The starting design is an antibody Fv modelled against small ribosomal subunit protein bS18 from Alphaproteobacteria. All structures and binding outcomes here come from computational prediction, and none has been measured.

Target: MMAAPRRPFFRRRKTCPFSGAGAPKIDYKDIKLLLRFVSERGKIVPSRITAVSAKKQRELARAIKRARFLSLLPYVLK

Starting design: VH: EVQLVESGGGLVQPKGSLKLSCAASGFTFSDYFMNWVRQAPGKGLEWVARIEKKAYNYVTYYADSVKDRFTISRDDSQSMLYLQMNNLKTEDTAMYYCVRGGYTYWGQGTSVTVSS VL: DIQMTQSPASLSASVGETVTITCRASGNIDGELAWFQQKQGKSPQLLVYNADYRADGVPSRFSGSGSGTQYSLKINSLQPEDFGSYYCQHDDGKSSTFGGGTKLEIK

Folding the sequences together gives this model.
């Protein structure tokens, strides 16, 4: 049995996680999903890291801001 | 039915203290950050203070005009929001509103008058 | 700190007219702007948040727009119940700032 090479703890995606069949919908009420795209300081993670398309990045940013205003998501996580 | 009912307003002399209360009902109080917003007679709205929910460690924020004089607090078990107001000034005279996070529900307000 | 400059301070209009109220921020607020209506003797009510999201139950004749530092609230086909005061608000999570208000009077 051969051990697989260890991959970096984190890695950038190559394709938009919100495009294609079976992709999750961007929903301002889905706090667990939104938290994956917010840094510990509360900033929206850049699309170059997440591979989110330009269109989906705008949709994601609006959903995050909406959740913050509505008291569903904090502005700062730490 | 969501309700926010403020109480504890009244007449007080300068440098005095007053504690406002807000009784919340009709929703899960602990799920929301809460605000106090005030309005001086004939004037516009002024945000006063915010307290976060338990999930975010009850972090508090204050307007500069009230910092170090006012303390916002909450009791989630009783669904109550509070505003302790110390060292009151005539400029603090206003209607004080209890406001749920998201700003969709406001109480009817409680009146505070600071006068010699 | 971000300051909000709201205009006009007052305006008069007839039922059925379209009116626009504007709010200018002292710096970029990236759409983090809300609009409130306050009828005389009543608590404020949220109309629009995040620049262009209409709050639940708000009639479609109310619409918000804008970006950067410049924002507007438009009221189409003004109704008698629309008179009162209107406030814009910027909220960054740590603090909140209201504009000075616009008093809308029906002719």
């Amino acid at each position: 049995m051969m051990a697989a090479p260890r991959r970096p703890f984190f890695r950038r995606r190559k394709t938009c996680p919100f495009s294609g069949a079976g992709a999750p919908k961007i929903d301002y009420k889905d706090i667990k999903l939104l938290l994956r795209f917010v840094s510990e300081r509360g900033k929206i993670v850049p699309s170059r890291i997440t591979a989110v398309s330009a269109k989906k990045q705008r949709e994601l940013a609006r959903a995050i801001k909406r959740a913050r205003f509505l008291s569903l998501l904090p502005y700062v996580l730490k | 039915e969501v309700q926010l009912v403020e109480s504890g307003g009244g007449l007080v002399q300068p440098k005095g203290s007053l504690k406002l209360s807000c009784a919340a009902s009709g929703f899960t109080f602990s799920d929301y950050f809460m605000n106090w917003v005030r309005q001086a007679p004939g004037k516009g709205l002024e945000w006063v203070a915010r307290i976060e929910k338990k999930a975010y460690n009850y972090v508090t924020y204050y307007a500069d005009s009230v910092k170090d004089r006012f303390t916002i607090s909450r009791d989630d078990s009783q669904s109550m929001l509070y505003l302790q107001m110390n060292n009151l000034k005539t400029e603090d005279t206003a209607m004080y509103y209890c406001v749920r996070g998201g700003y969709t529900y406001w109480g009817q307000g409680t009146s505070v008058t600071v006068s010699s | 700190d971000i300051q909000m400059t709201q205009s006009p301070a007052s305006l008069s209009a007839s039922v059925g007219e379209t009116v626009t109220i504007t709010c200018r921020a002292s710096g970029n607020i990236d759409g983090e702007l809300a609009w409130f209506q306050q009828k005389q003797g009543k608590s404020p009510q949220l109309l629009v948040y995040n620049a262009d999201y209409r709050a639940d139950g708000v009639p479609s004749r109310f619409s918000g727009s804008g970006s950067g530092t410049q924002y507007s609230l438009k009221i189409n086909s003004l109704q008698p119940e629309d008179f009162g005061s209107y406030y814009c608000q910027h909220d960054d999570g740590k603090s909140s700032t209201f504009g000075g208000g616009t008093k809308l009077e029906i002719k």

The heavy chain (HC) and light chain (LC) are each numbered sequentially, and residues without a chain label belong to the target. The Fv sits on a helix near the target's C-terminus and the loop that follows. The LC meets the basic residues R62, K65 and R66, both chains surround F69, and the HC reaches S71 and P74. This design is the first running best.

## Round 1: HC D31R and G101Y

Given HC D31R and G101Y, the binder will likely bind far worse. Both original residues only graze S71, with HC G101 also brushing F69. The variant has no reliable pose. Crowding by tyrosine or arginine's positive charge near a basic target could be responsible.

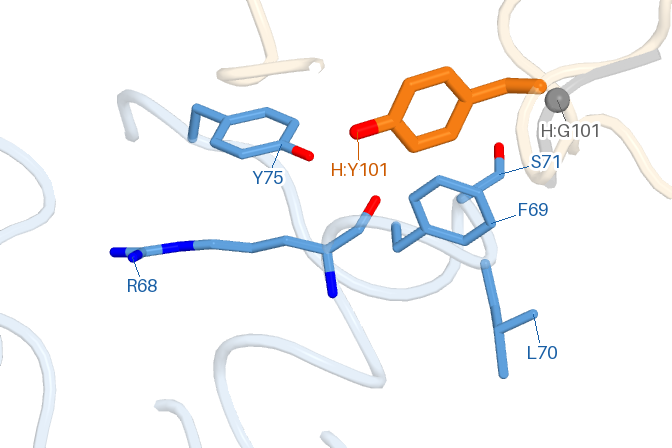
HC G101Y overlaid on the earlier pose near F69 and S71, with the old side chain gray, the new one orange and target residues blue. In every panel, a dashed line is a polar contact in that particular model; the text goes by what most predictions agree on, which may be fewer bonds.

## Round 2: HC G101L and LC Y49F

Per the model, HC G101L with LC Y49F probably lowers affinity sharply. The framework residue LC Y49 hydrogen-bonds to R66 and lies against R66, F69 and L70. Phenylalanine lacks its hydroxyl, while leucine adds bulk beside F69. The pose becomes uncertain, and the two effects cannot be separated.

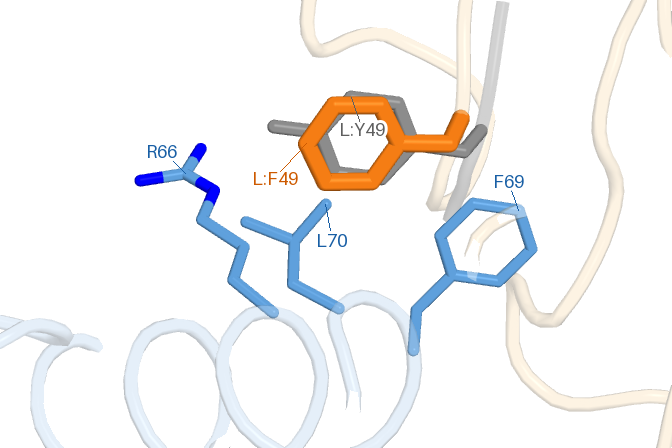
LC Y49F with R66, F69 and L70.

## Round 3: HC G102A

In predicted binding, HC G102A is a large step backward. This CDR-H3 glycine makes a backbone-to-backbone hydrogen bond with F69, and with alanine the model cannot place the binder confidently. The bond may require a closeness or backbone conformation that even a methyl group disturbs.

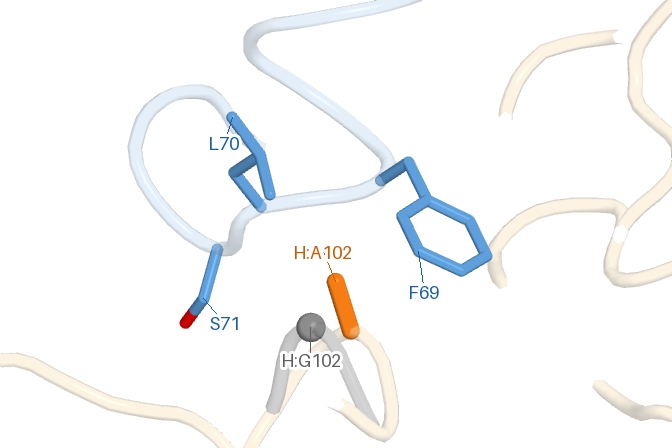
HC G102A overlaid on the earlier pose beside F69, L70 and S71.

## Round 4: HC Y56D

HC Y56D likely makes a poorer binder than the running best. The CDR-H2 tyrosine rests on P74, a favorable pairing of aromatic ring and proline. Aspartate gives no dependable pose, plausibly because a short, charged side chain cannot cover this nonpolar patch.

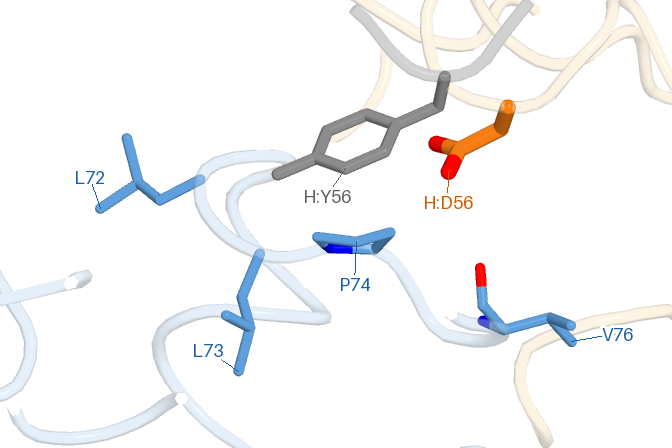
HC Y56D with L73, P74 and V76.

## Round 5: LC Y53D

With LC Y53D, predicted affinity falls. This CDR-L2 tyrosine hydrogen-bonds to R62 and lies along R62 and R66. Although aspartate complements their charge, no convincing pose emerges, suggesting that the ring's broad surface matters more here.

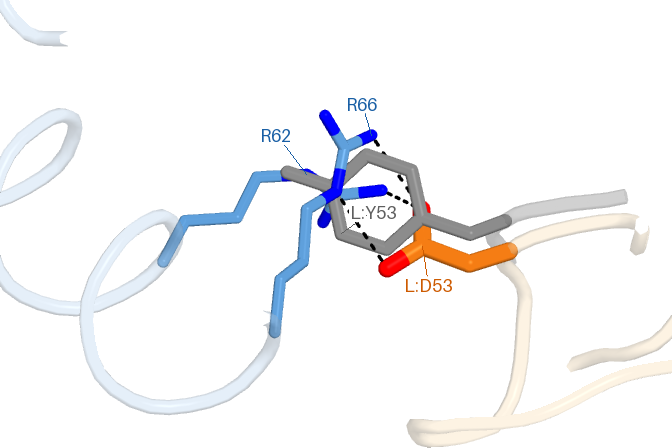
LC Y53D with R62 and R66.

## Round 6: HC F33T and G102L

If given HC F33T and G102L, the binder will likely bind much worse. HC F33 touches S71 and bonds to it through the backbone, as HC G102 bonds to F69. The variant's placement is unresolved. Given round 3, leucine alone could explain this, leaving threonine's effect unknown.

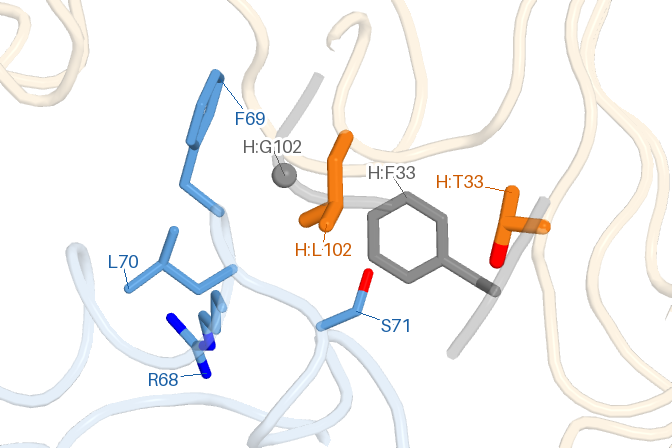
HC G102L and F33T with R68, F69, L70 and S71.

## Round 7: LC Y53R

The model suggests that LC Y53R lowers affinity. Arginine still lies against R66 but brings like charges together. The tyrosine's contacts with R62 disappear, as does the neighboring salt bridge from LC D52 to R62. Repulsion is a plausible cause.

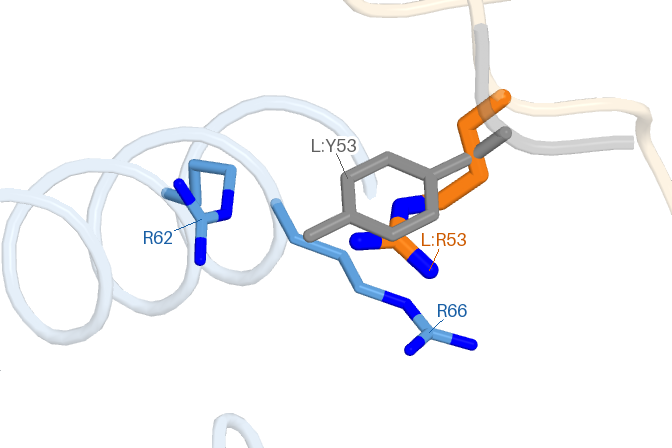
LC Y53R with R62 and R66.

## Round 8: LC G31Y

LC G31Y is a predicted improvement and becomes the running best. The CDR-L1 glycine has no stable contact, whereas tyrosine settles against R62, taking over as LC Y53 lets go of it. LC N50 also gains backbone-mediated hydrogen bonds with R62 and contact with R66. The ring probably helps by covering arginine's long side chain.

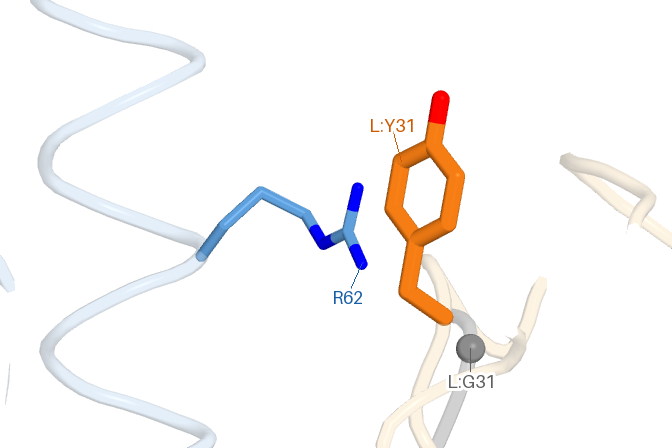
LC G31Y with R62.

## Round 9: HC F33Y and LC K94Y

HC F33Y with LC K94Y likely makes a better binder, and both are carried forward. HC Y33 keeps the contact with S71, adds a backbone hydrogen bond to it, and both touches F69 and bonds to its backbone, presumably through the new hydroxyl. In CDR-L3, where lysine had no lasting contact, LC Y94 meets Y75 and K78 and bonds to the V76 backbone.

Elsewhere, HC D31 gains a backbone hydrogen bond to S71, while LC A34 and L46 lose contact with F69. Either mutation could account for the gain.

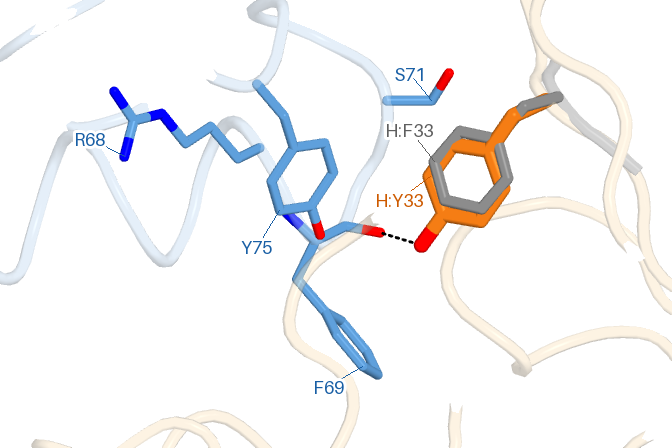
HC F33Y with F69, S71 and Y75.

## Round 10: LC Y53F

With LC Y53F, predicted affinity holds steady, so the tyrosine stays. Both rings rest on R66. The hydrogen bond to R62 was already lost in round 8, which may explain why the hydroxyl is now dispensable.

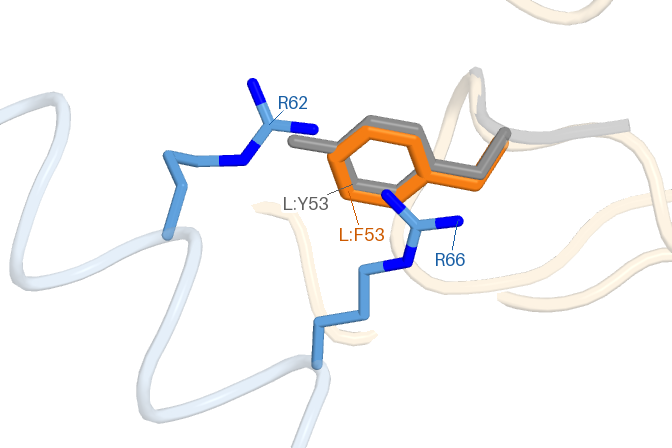
LC Y53F with R62 and R66.

## Round 11: HC Y103T

Given HC Y103T, the binder will likely bind no differently, and the mutation is not kept. Tyrosine's contact with F69 gives way to a faint touch on L70. Other contacts shift both ways, with LC L46 returning to F69, HC Y56 reaching L73 and LC Y94 trading Y75 for V76. Such rearrangements may offset the missing ring.

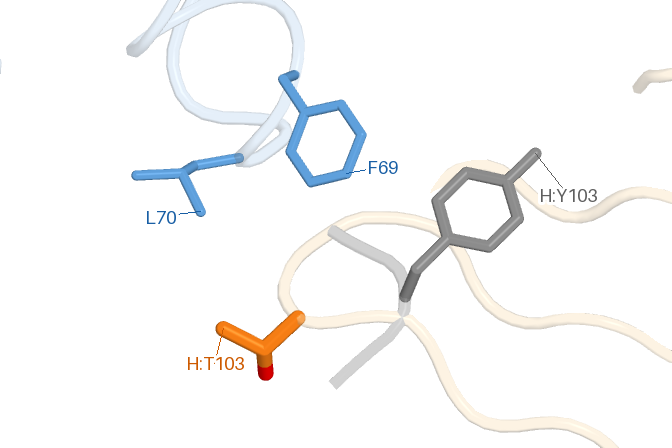
HC Y103T with F69 and L70.

## Round 12: LC D92I

According to the model, LC D92I probably boosts affinity, and it joins the running best. Both side chains merely skim Y75, so direct contact does not explain the gain. Nearby, HC Y33 reaches Y75, HC Y56 reaches L73 and LC A34 regains F69. However, LC Y94 releases Y75 and V76, and LC N50 loses its bond to the R62 backbone.

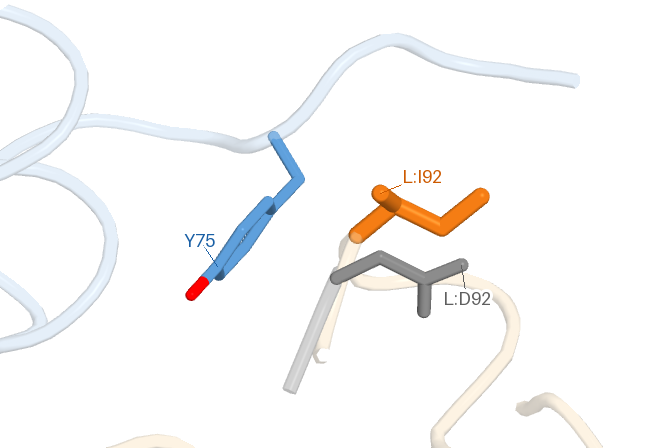
LC D92I with Y75.

## Round 13: LC Y49M and G93Y

LC Y49M with G93Y is a major predicted setback. Methionine preserves contact with R66, F69 and L70 but loses the hydrogen bond to R66. LC Y93 presses on Y75, which glycine only grazed. New bonds form from LC N50 to R66 and HC K53 to S71, but HC Y33 loses Y75, HC Y56 loses L73 and LC L46 loses F69. Neither mutation can be singled out.

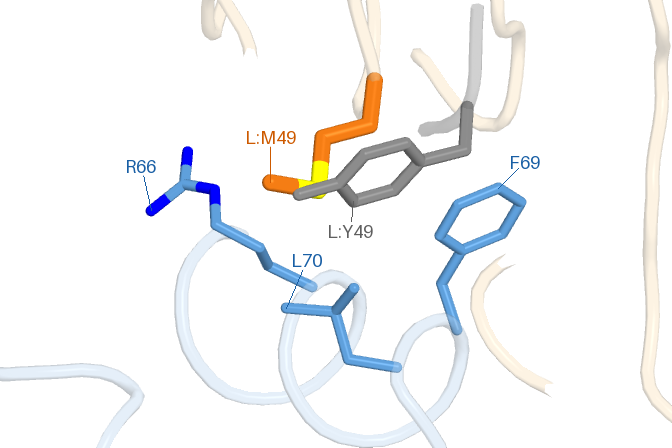
LC Y49M with R66, F69 and L70.

## Round 14: HC G101I

HC G101I likely makes a far poorer binder. Like glycine, isoleucine scarcely touches the target, yet the backbone bond from HC G102 to F69 vanishes, along with HC Y56's contact with L73. Bulk here probably distorts CDR-H3, which would also fit rounds 1 and 2.

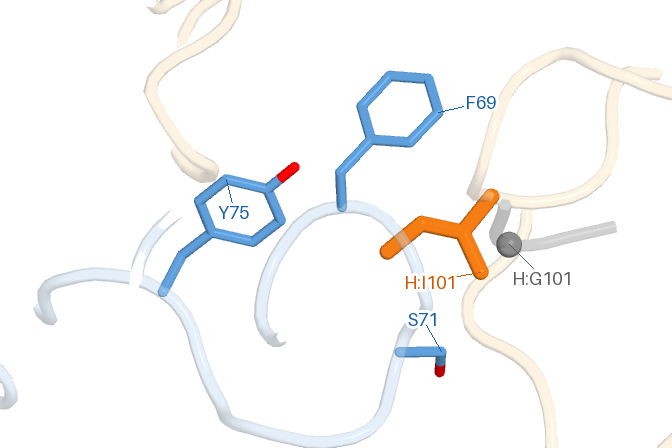
HC G101I with F69, S71 and Y75.

## Round 15: HC Y33N and LC N50W

With HC Y33N and LC N50W, predicted affinity drops steeply. HC Y33 spans F69, S71 and Y75, while LC N50 bonds to R62 through its backbone and touches R66. No trustworthy pose remains. Asparagine may be too small, tryptophan too large, or both.

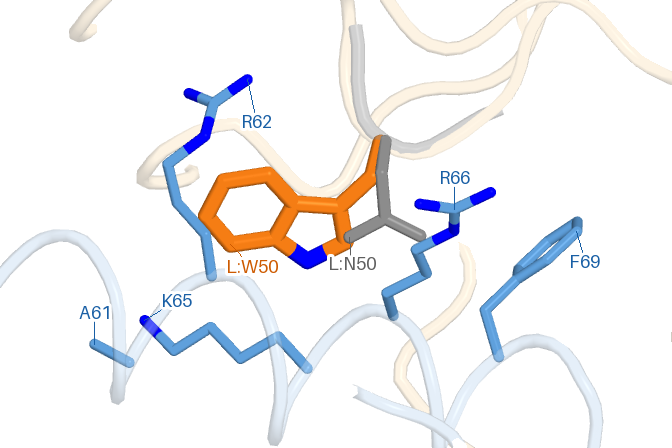
LC N50W with R62, K65, R66 and F69.

## Round 16: LC S95T

If given LC S95T, the binder will likely bind about as well, and serine is retained. Neither residue makes sustained contact with the target, so the extra methyl group probably has little to act on.

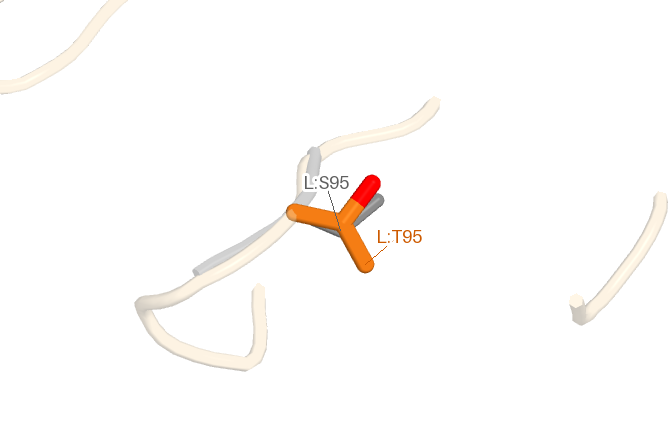
LC S95T, with no target residue close enough to be drawn.

## Round 17: LC Y53S

Per the model, LC Y53S probably weakens binding. The tyrosine, by now against both R62 and R66 again, gives way to a serine that hardly reaches R66. Together with the other substitutions here, this suggests that the ring is what counts.

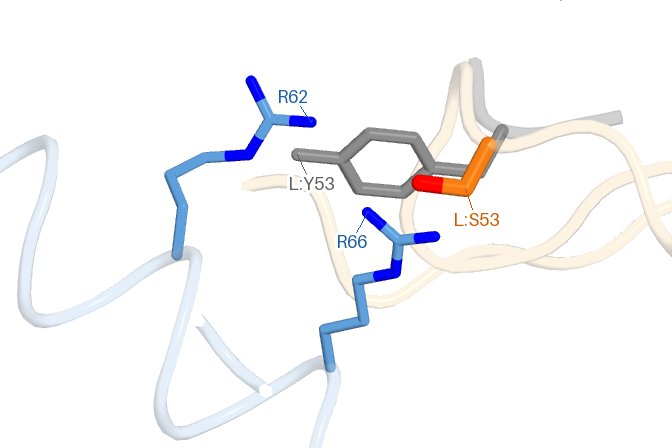
LC Y53S with R62 and R66.

## What the target favors

The best design overall is that of round 12, carrying HC F33Y and LC G31Y, D92I and K94Y. It has a confidently modelled interface and is predicted to bind far better than the starting design.

Final design: VH: EVQLVESGGGLVQPKGSLKLSCAASGFTFSDYYMNWVRQAPGKGLEWVARIEKKAYNYVTYYADSVKDRFTISRDDSQSMLYLQMNNLKTEDTAMYYCVRGGYTYWGQGTSVTVSS VL: DIQMTQSPASLSASVGETVTITCRASGNIDYELAWFQQKQGKSPQLLVYNADYRADGVPSRFSGSGSGTQYSLKINSLQPEDFGSYYCQHDIGYSSTFGGGTKLEIK

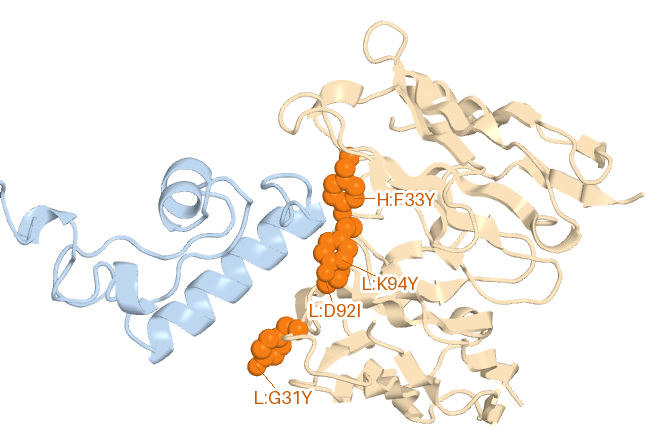
The final complex, with the target pale blue, the binder pale orange and side chains that differ from the start as orange spheres.

Along the basic helix, the predictions favor aromatic rings at LC 31 and 53 against R62 and R66, flanked by the untested salt bridges from LC D30 to K65 and LC D52 to R62. Small or charged residues at LC 53 fare worse. LC Y49, spanning R66, F69 and L70, seems worth keeping, although it was only changed alongside other mutations.

Around F69 and S71, the predictions favor backbone hydrogen bonds and glycine at HC 101 and 102, where every larger residue tried accompanies a heavy loss. HC 103 and LC 95 tolerate threonine.

Along the following loop, the model prefers tyrosine to aspartate at HC 56, over L73 and P74, and isoleucine to aspartate at LC 92. Tyrosines at HC 33 and LC 94, favored as a pair, cover the target from F69 to K78. The predictions argue chiefly against crowding the CDR-H3 glycines, stripping the rings from R66 and P74, and placing positive charge beside R66.